The target is a WXG100 family type VII secretion target from a Lachnospiraceae bacterium.

Target sequence: MTNWSIQLKAAGFNNWMEFMEQSITAVKDQLVILESGEKQLSDIWESGAMEQWERGFFHELGQVKDSVAGMWEVLTATREAAEKLARMEKDMTLKARTL

Starting binder: MSLLDKAIEELKAAAKKLKERIKDRGYSPEDTKELNDQLDRIIEKIERLAEHSDDPETERLILLLVALVLFFARLFLA

Predicted structure:
Amino acid sequence: MTNWSIQLKAAGFNNWMEFMEQSITAVKDQLVILESGEKQLSDIWESGAMEQWERGFFHELGQVKDSVAGMWEVLTATREAAEKLARMEKDMTLKARTL
Amino acid sequence: MSLLDKAIEELKAAAKKLKERIKDRGYSPEDTKELNDQLDRIIEKIERLAEHSDDPETERLILLLVALVLFFARLFLA
């Protein structure tokens, strides 16, 4: 594996990372909108059926929120791994040049 | 077997090869252990995500995330 090959491919990796960050943030923003809409509906409609629907809604919302948090954790861990590997390679290259 | 399950299997295979490449590269034992542990944690988090995904839209994002991590792993295998 050559150093320039890593650098060329890393540019694509960074763009992909940004795309995933934006995509996950977009989902998070939609969840906020949905939750706000549910609160508005709940304020004007009181019934046993509405209460049961709300429990289902908040259960599903919670599962999606948990998935979003997990996706952020993976994305962050992947960035950290990439940065660590890049530092490890830089250190090896510098050693080779100064010996 | 689902597309996501197949993608995770490919990721696990690529990660195994990446760990072998890291070992052969001659990095410090501490750096090697830290990176290997990080790779293991990434895969474990992905498996938990896949296990709890019921929603098609969420599953699509998880699949894209797996593809990203796979791309990362293959970046250093070439």
């Amino acid at each position: 594996m050559t150093n320039w090959s890593i650098q060329l491919k890393a540019a694509g990796f960074n763009n992909w990372m940004e795309f995933m960050e934006q995509s996950i943030t977009a989902v998070k923003d939609q969840l906020v909108i949905l939750e706000s809409g549910e609160k508005q509906l709940s304020d004007i409609w009181e019934s046993g059926a509405m209460e049961q629907w709300e429990r289902g809604f908040f259960h599903e919302l919670g599962q999606v929120k948990d998935s979003v948090a997990g996706m952020w954790e993976v994305l962050t861990a992947t960035r950290e791994a990439a940065e660590k590997l890049a530092r490890m390679e830089k250190d090896m290259t510098l050693k080779a040049r100064t010996l | 077997m689902s597309l996501l399950d197949k993608a995770i299997e490919e990721l696990k295979a690529a990660a195994k090869k990446l760990k072998e490449r890291i070992k052969d590269r001659g990095y410090s034992p501490e750096d090697t252990k830290e990176l290997n542990d990080q790779l293991d944690r990434i895969i474990e988090k992905i498996e938990r995500l896949a296990e709890h995904s019921d929603d098609p839209e969420t599953e699509r994002l998880i699949l894209l995330l797996v593809a990203l991590v796979l791309f990362f792993a293959r970046l250093f295998l070439a």

All structures and binding changes described here are computational predictions, not experimental observations.

## Design 1

With Asp31Tyr, Gln38Tyr, Ile42Lys and Val69Ala, the binder comes out far behind in the prediction, so the starting sequence remains the reference. There, binder Asp31 forms a salt bridge with target Lys84, while binder Gln38 hydrogen-bonds to the target's Glu80 and Ala77 backbone. Losing these polar links may matter, but the variant cannot be placed reliably enough to tell.

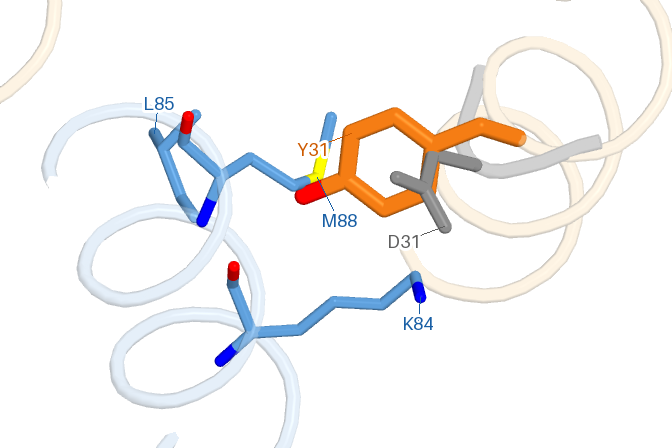
Asp31Tyr laid onto the reference pose, with the old side chain gray, the new one orange, and target Lys84, Leu85 and Met88 blue. Here and below, any dashes link polar atoms that lie close in one sampled model; only those that persist from model to model count as bonds in the text.

## Design 2

Leu49Met, Leu75Glu and Ala78Val leave predicted binding essentially unchanged. Binder Met49 keeps target Gly70 and Met71 but loses Ser67, and the new Glu75 forms a salt bridge with target Lys9. Exposed salt bridges often add little because water competes for both charges, which may apply here. None of these mutations is kept.

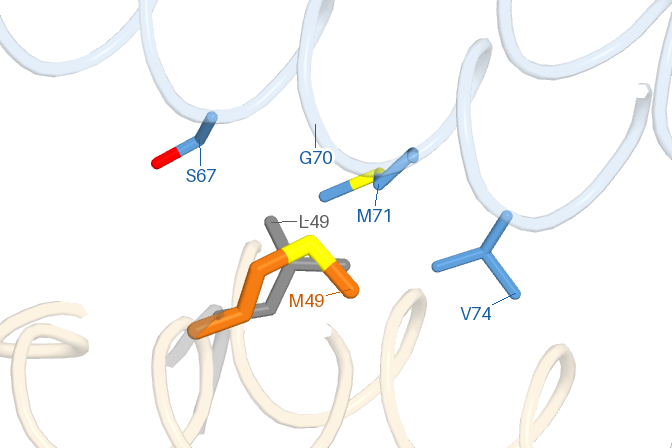
Leu49Met beside target Ser67, Gly70, Met71 and Val74.

## Design 3

Leu64Glu, Leu75Met and Ala78Gln improve predicted binding. Binder Leu75 only grazes the target, whereas Met75 lies against target Lys9, Ala10 and Phe13. Binder Glu64 preserves the contact with target Met20, and binder Gln78 hardly engages. The longer, flexible methionine plausibly helps, though its effect is not isolated. This design becomes the reference.

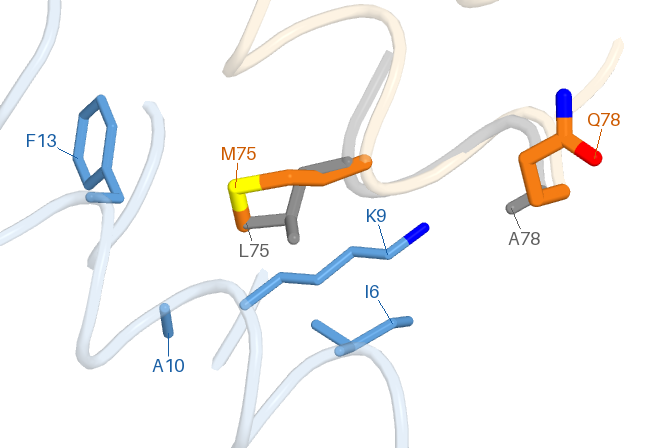
Leu75Met and Ala78Gln with target Ile6, Lys9, Ala10 and Phe13.

## Design 4

After Leu35Glu, Ala67Thr, Leu68Arg and Phe71Leu, computed binding goes down sharply. In the reference, binder Leu35 touches target Ala81, Leu85 and Met88, and binder Leu68 nestles among target Phe13, Trp16, Met17 and Met20. Putting charges into these greasy patches is a likely cause, although there is no dependable model of the new complex.

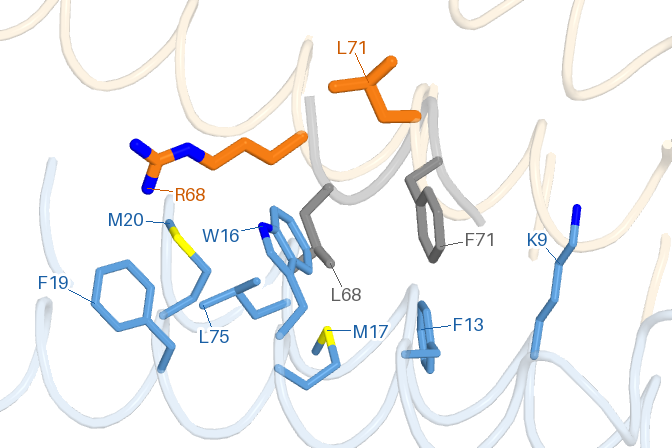
Leu68Arg and Phe71Leu with target residues including Phe13, Trp16, Met17 and Met20.

## Design 5

Ile46Lys, Leu65Tyr and Phe72Leu greatly reduce predicted binding. The original side chains all make nonpolar contacts, with binder Ile46 and Leu65 sharing target Val74, and binder Phe72 reaching target Phe13. Added charge at 46, extra bulk at 65 and a lost ring at 72 could each spoil the fit, but the new arrangement is unresolved.

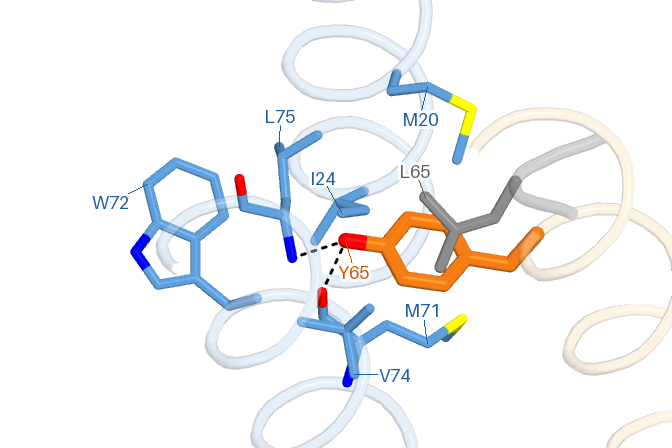
Leu65Tyr near target Met20, Met71, Val74 and Leu75.

## Design 6

The combination of Leu65Ala, Ala67Glu and Phe72Gln lands well behind in the prediction. Binder Leu65 spans target Met20, Met71, Val74 and Leu75, but alanine reaches only Met71. Binder Phe72 covers target Phe13, Thr78, Ala81 and Ala82, but glutamine keeps only Phe13. Position 67 also lets go of target Trp16. Together this suggests a hollowed-out hydrophobic interface.

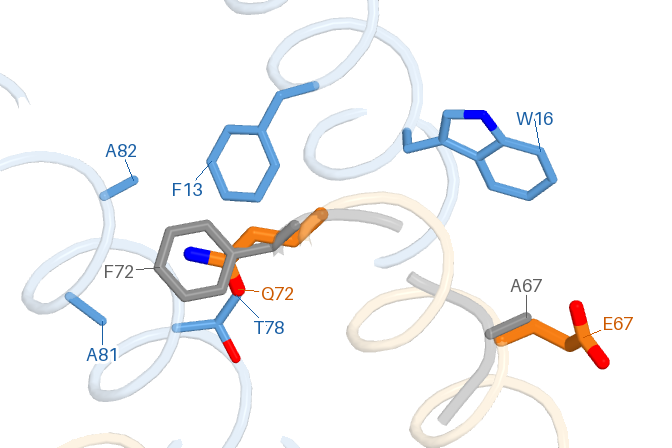
Phe72Gln and Ala67Glu with target Phe13, Trp16, Thr78, Ala81 and Ala82.

## Design 7

Tyr27Asp, Ile42Ser, Glu64Gln and Met75Arg send computed binding steeply down. From its loop, binder Tyr27 rests on target Leu85, Met88 and Met92 and hydrogen-bonds to target Glu89. Aspartate lacks the ring and might be repelled by that glutamate. With no trustworthy placement of the variant, the other mutations remain suspects too.

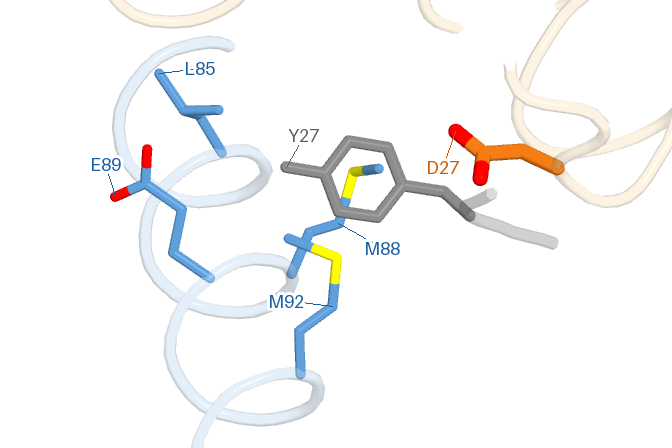
Tyr27Asp facing target Leu85, Met88, Glu89 and Met92.

## Design 8

With Glu34Pro, Leu49Phe and Leu65Met, predicted binding is much reduced. Proline removes the salt bridge from binder Glu34 to target Lys84 and may distort the binder's second helix. Binder Phe49 keeps leucine's partners, but binder Met65 loses target Met20 and Leu75, hinting that shape matters there as well as hydrophobicity.

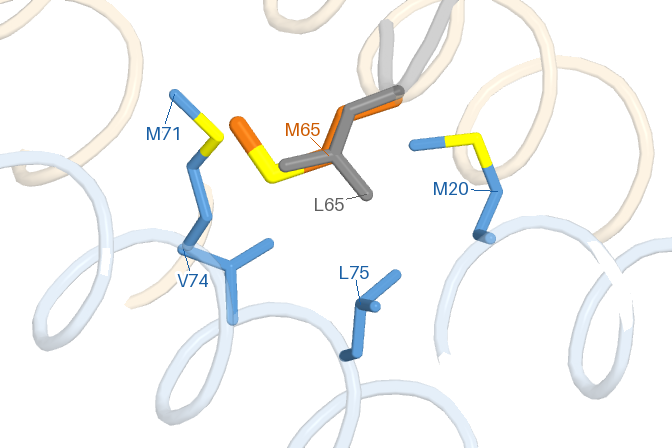
Leu65Met with target Met20, Met71, Val74 and Leu75.

## Design 9

Leu61Arg, Glu64Lys, Leu65Met and Phe72Thr put the design far behind in the prediction. All sit on the binder's third helix, where Leu61 normally touches target Met71 and Glu64 touches target Met20. Positive charges beside those methionines, plus the missing ring at 72, may be responsible, though the new contacts are too uncertain to read.

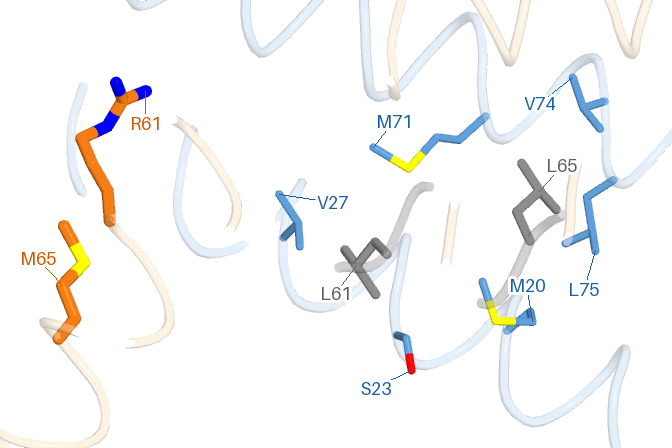
Leu65Met and Leu61Arg laid onto the reference pose, near target Met20, Ser23, Met71 and Val74.

## Design 10

For Ile62Tyr, Phe71Tyr and Phe72Gln, computed binding drops a long way. Binder Tyr62 gains a hydrogen bond to target Ser67, and binder Tyr71 keeps target Phe13 and Trp16. However, binder Gln72 loses target Ala81, and binder Gln38 loses its hydrogen bonds to the target. Design 6 shows those losses too, which casts suspicion on a polar amide at 72.

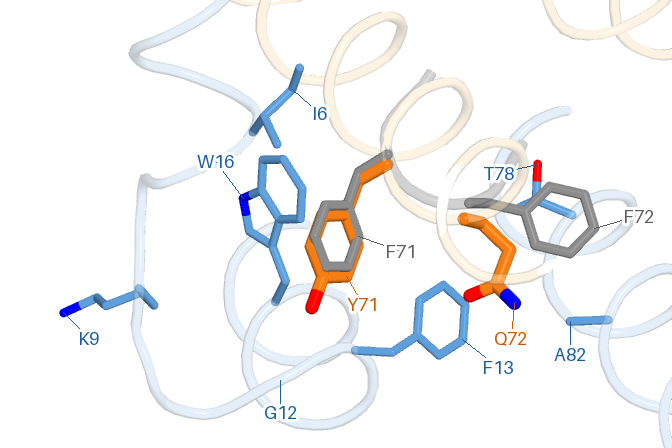
Phe72Gln and Phe71Tyr near target Phe13, Trp16, Thr78 and Ala82.

## Design 11

Carrying Gln38Met, Asp54Thr, Ala67Gln and Phe71Tyr, the binder comes out ahead in the prediction. Its Met38 trades glutamine's hydrogen bonds for packing along target Glu80, Ala81 and Lys84, and its Thr54 brings a loop into contact with target Gln63. Binder Gln67 and Tyr71 keep their predecessors' partners.

New hydrogen bonds also link binder Arg25 to the backbone of target Thr2, and binder Glu64 to target Trp16. Methionine may suit the hydrocarbon stems of its charged neighbours, but no mutation can be credited alone. This design is now the reference.

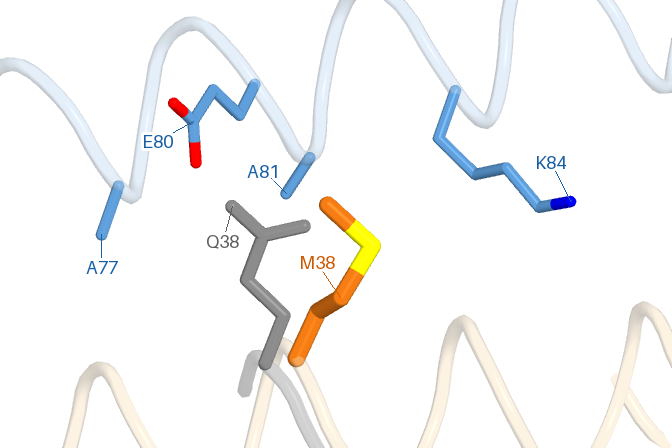
Gln38Met alongside target Ala77, Glu80, Ala81 and Lys84.

## Design 12

Asp31Lys, Leu68Ala, Tyr71Phe and Phe72Tyr strongly reduce predicted binding. Reversing the charge at binder position 31 breaks the salt bridge to target Lys84. Binder Ala68 retains target Trp16 but gives up Phe13, Met17 and Met20, and binder Phe71 loses target Trp16. Binder Tyr72 loses target Thr78 and Ala81, perhaps because its hydroxyl fits poorly.

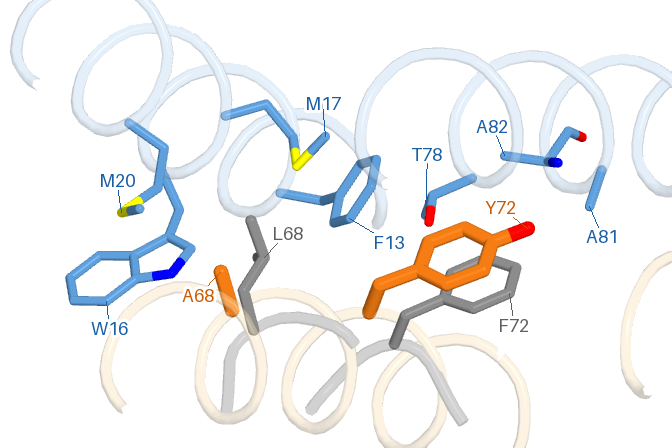
Phe72Tyr and Leu68Ala with target Phe13, Trp16, Met17, Met20, Thr78 and Ala81.

## Design 13

With Glu34Gln, Leu61Ile, Leu65Asp and Gln78Leu, computed binding goes down. Binder Gln34 holds target Lys84 by a hydrogen bond instead of a salt bridge. Binder Ile61 loses target Met20 and Ser23, while binder Asp65 loses target Met20 and Leu75. A carboxylate in this nonpolar site is probably costly, though the contacts do not explain why the decline is milder than in other designs that mutate Leu65.

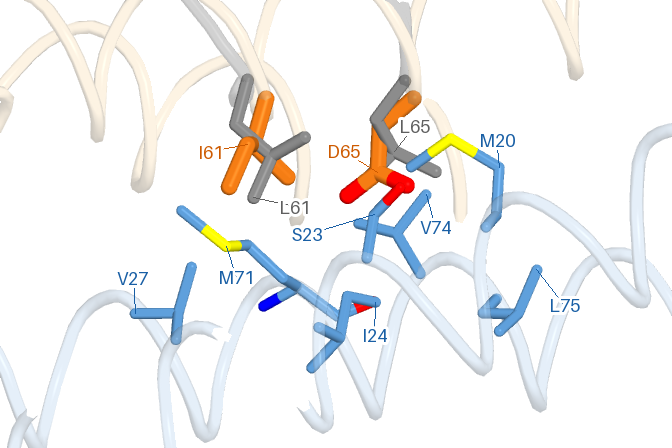
Leu65Asp and Leu61Ile near target Met20, Ser23, Met71, Val74 and Leu75.

## Design 14

Arg25Ile, Glu34Tyr, Ile42Trp and Glu64Val leave the binder trailing badly in the prediction. In the reference, binder Arg25 lies against target Met1, Trp4 and Met92 and forms a salt bridge with target Glu89. Isoleucine has neither its reach nor its charge, and valine at 64 cannot hydrogen-bond to target Trp16. These are possible causes only, since no reliable complex emerges.

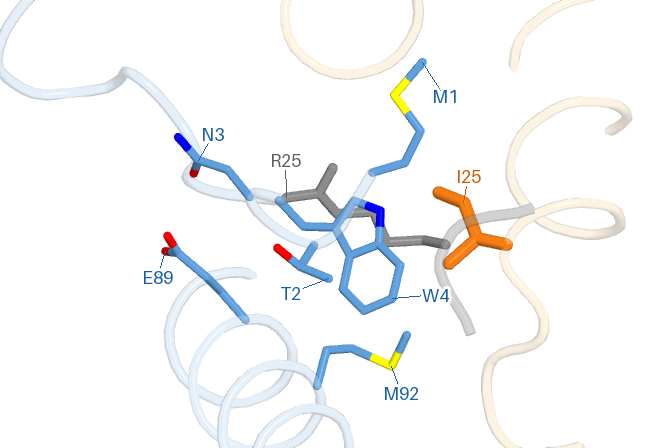
Arg25Ile with target Met1, Thr2, Trp4, Glu89 and Met92.

## Design 15

Arg25Tyr, Gln67Arg and Leu68Gln bring a large fall in computed binding. Binder Tyr25 merely brushes the target, without arginine's polar links, and binder Arg67 finds no stable partner. Binder Gln68 hydrogen-bonds to target Trp16 but abandons Phe13, Met17 and Met20, while binder Glu64 loses its hold on that tryptophan. The new bond apparently cannot make up for these losses.

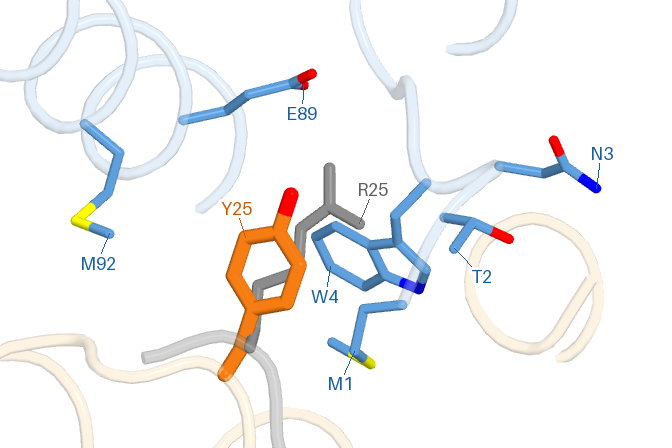
Arg25Tyr beside target Met1, Thr2, Trp4, Glu89 and Met92.

## Design 16

After Leu18Lys, Glu34Asp, Leu49Ala and Leu65Pro, predicted binding is severely reduced. Binder Asp34 keeps the salt bridge to target Lys84, but binder Ala49 touches only target Gly70, and binder Pro65 just skims target Val27. The whole binder shifts, and its first helix loses contacts with target Met1 and Trp4. Proline plausibly disturbs the third helix as well as removing leucine's packing.

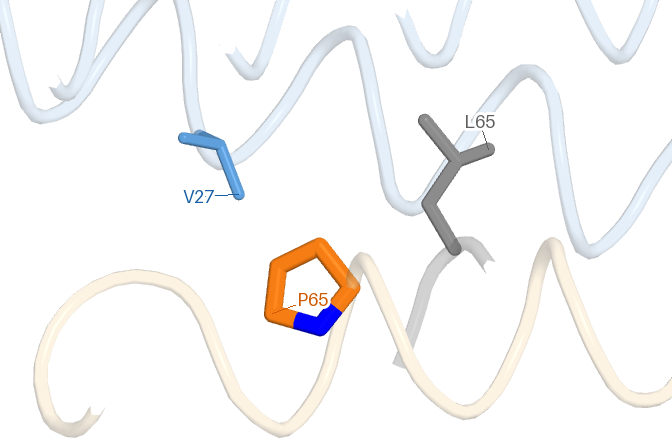
Leu65Pro near target Val27, with the reference binder laid onto the new pose.

## The best design

Design 11 is the best overall, with a confidently modelled interface and predicted binding far ahead of the start. It carries Leu64Glu, Leu75Met and Ala78Gln from design 3, plus Gln38Met, Asp54Thr, Ala67Gln and Phe71Tyr.

Final binder: MSLLDKAIEELKAAAKKLKERIKDRGYSPEDTKELNDMLDRIIEKIERLAEHSTDPETERLILELVQLVLYFARMFLQ

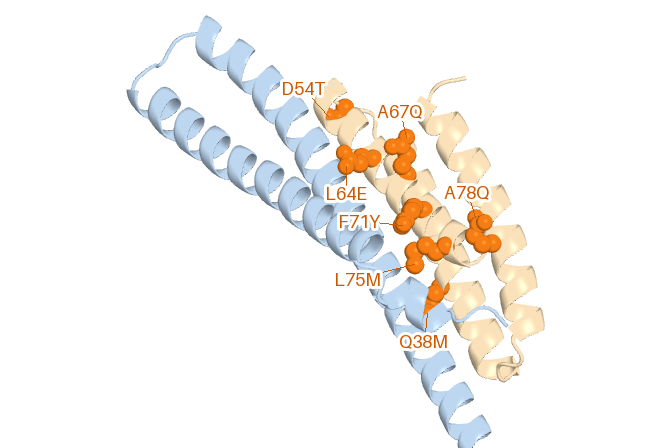
The final complex, with the target pale blue, the binder pale orange, and side chains that differ from the start as orange spheres.

## What this target wants

The predictions favor a hydrophobic core on the binder's third helix: leucine at 65 against target Met20, Met71, Val74 and Leu75, leucine at 68 against target Phe13, Trp16, Met17 and Met20, and phenylalanine at 72 between target Phe13 and the Thr78 to Ala82 patch.

Around that core, they favor binder Arg25 and Tyr27 at target Trp4 and Glu89, and acidic side chains at binder 31 and 34 for target Lys84. The computed gains come with methionines at binder 38 and 75, threonine at 54, and Glu64, Gln67 and Tyr71 around target Trp16, where polar side chains appear acceptable.

The predictions argue against shrinking the core residues or making them polar or charged, against prolines within the helices, and against giving up the salt bridges. Even the conservative Leu65Met and Phe72Tyr appear only in designs that fall behind. Because every design changes several residues, each positional preference remains an inference.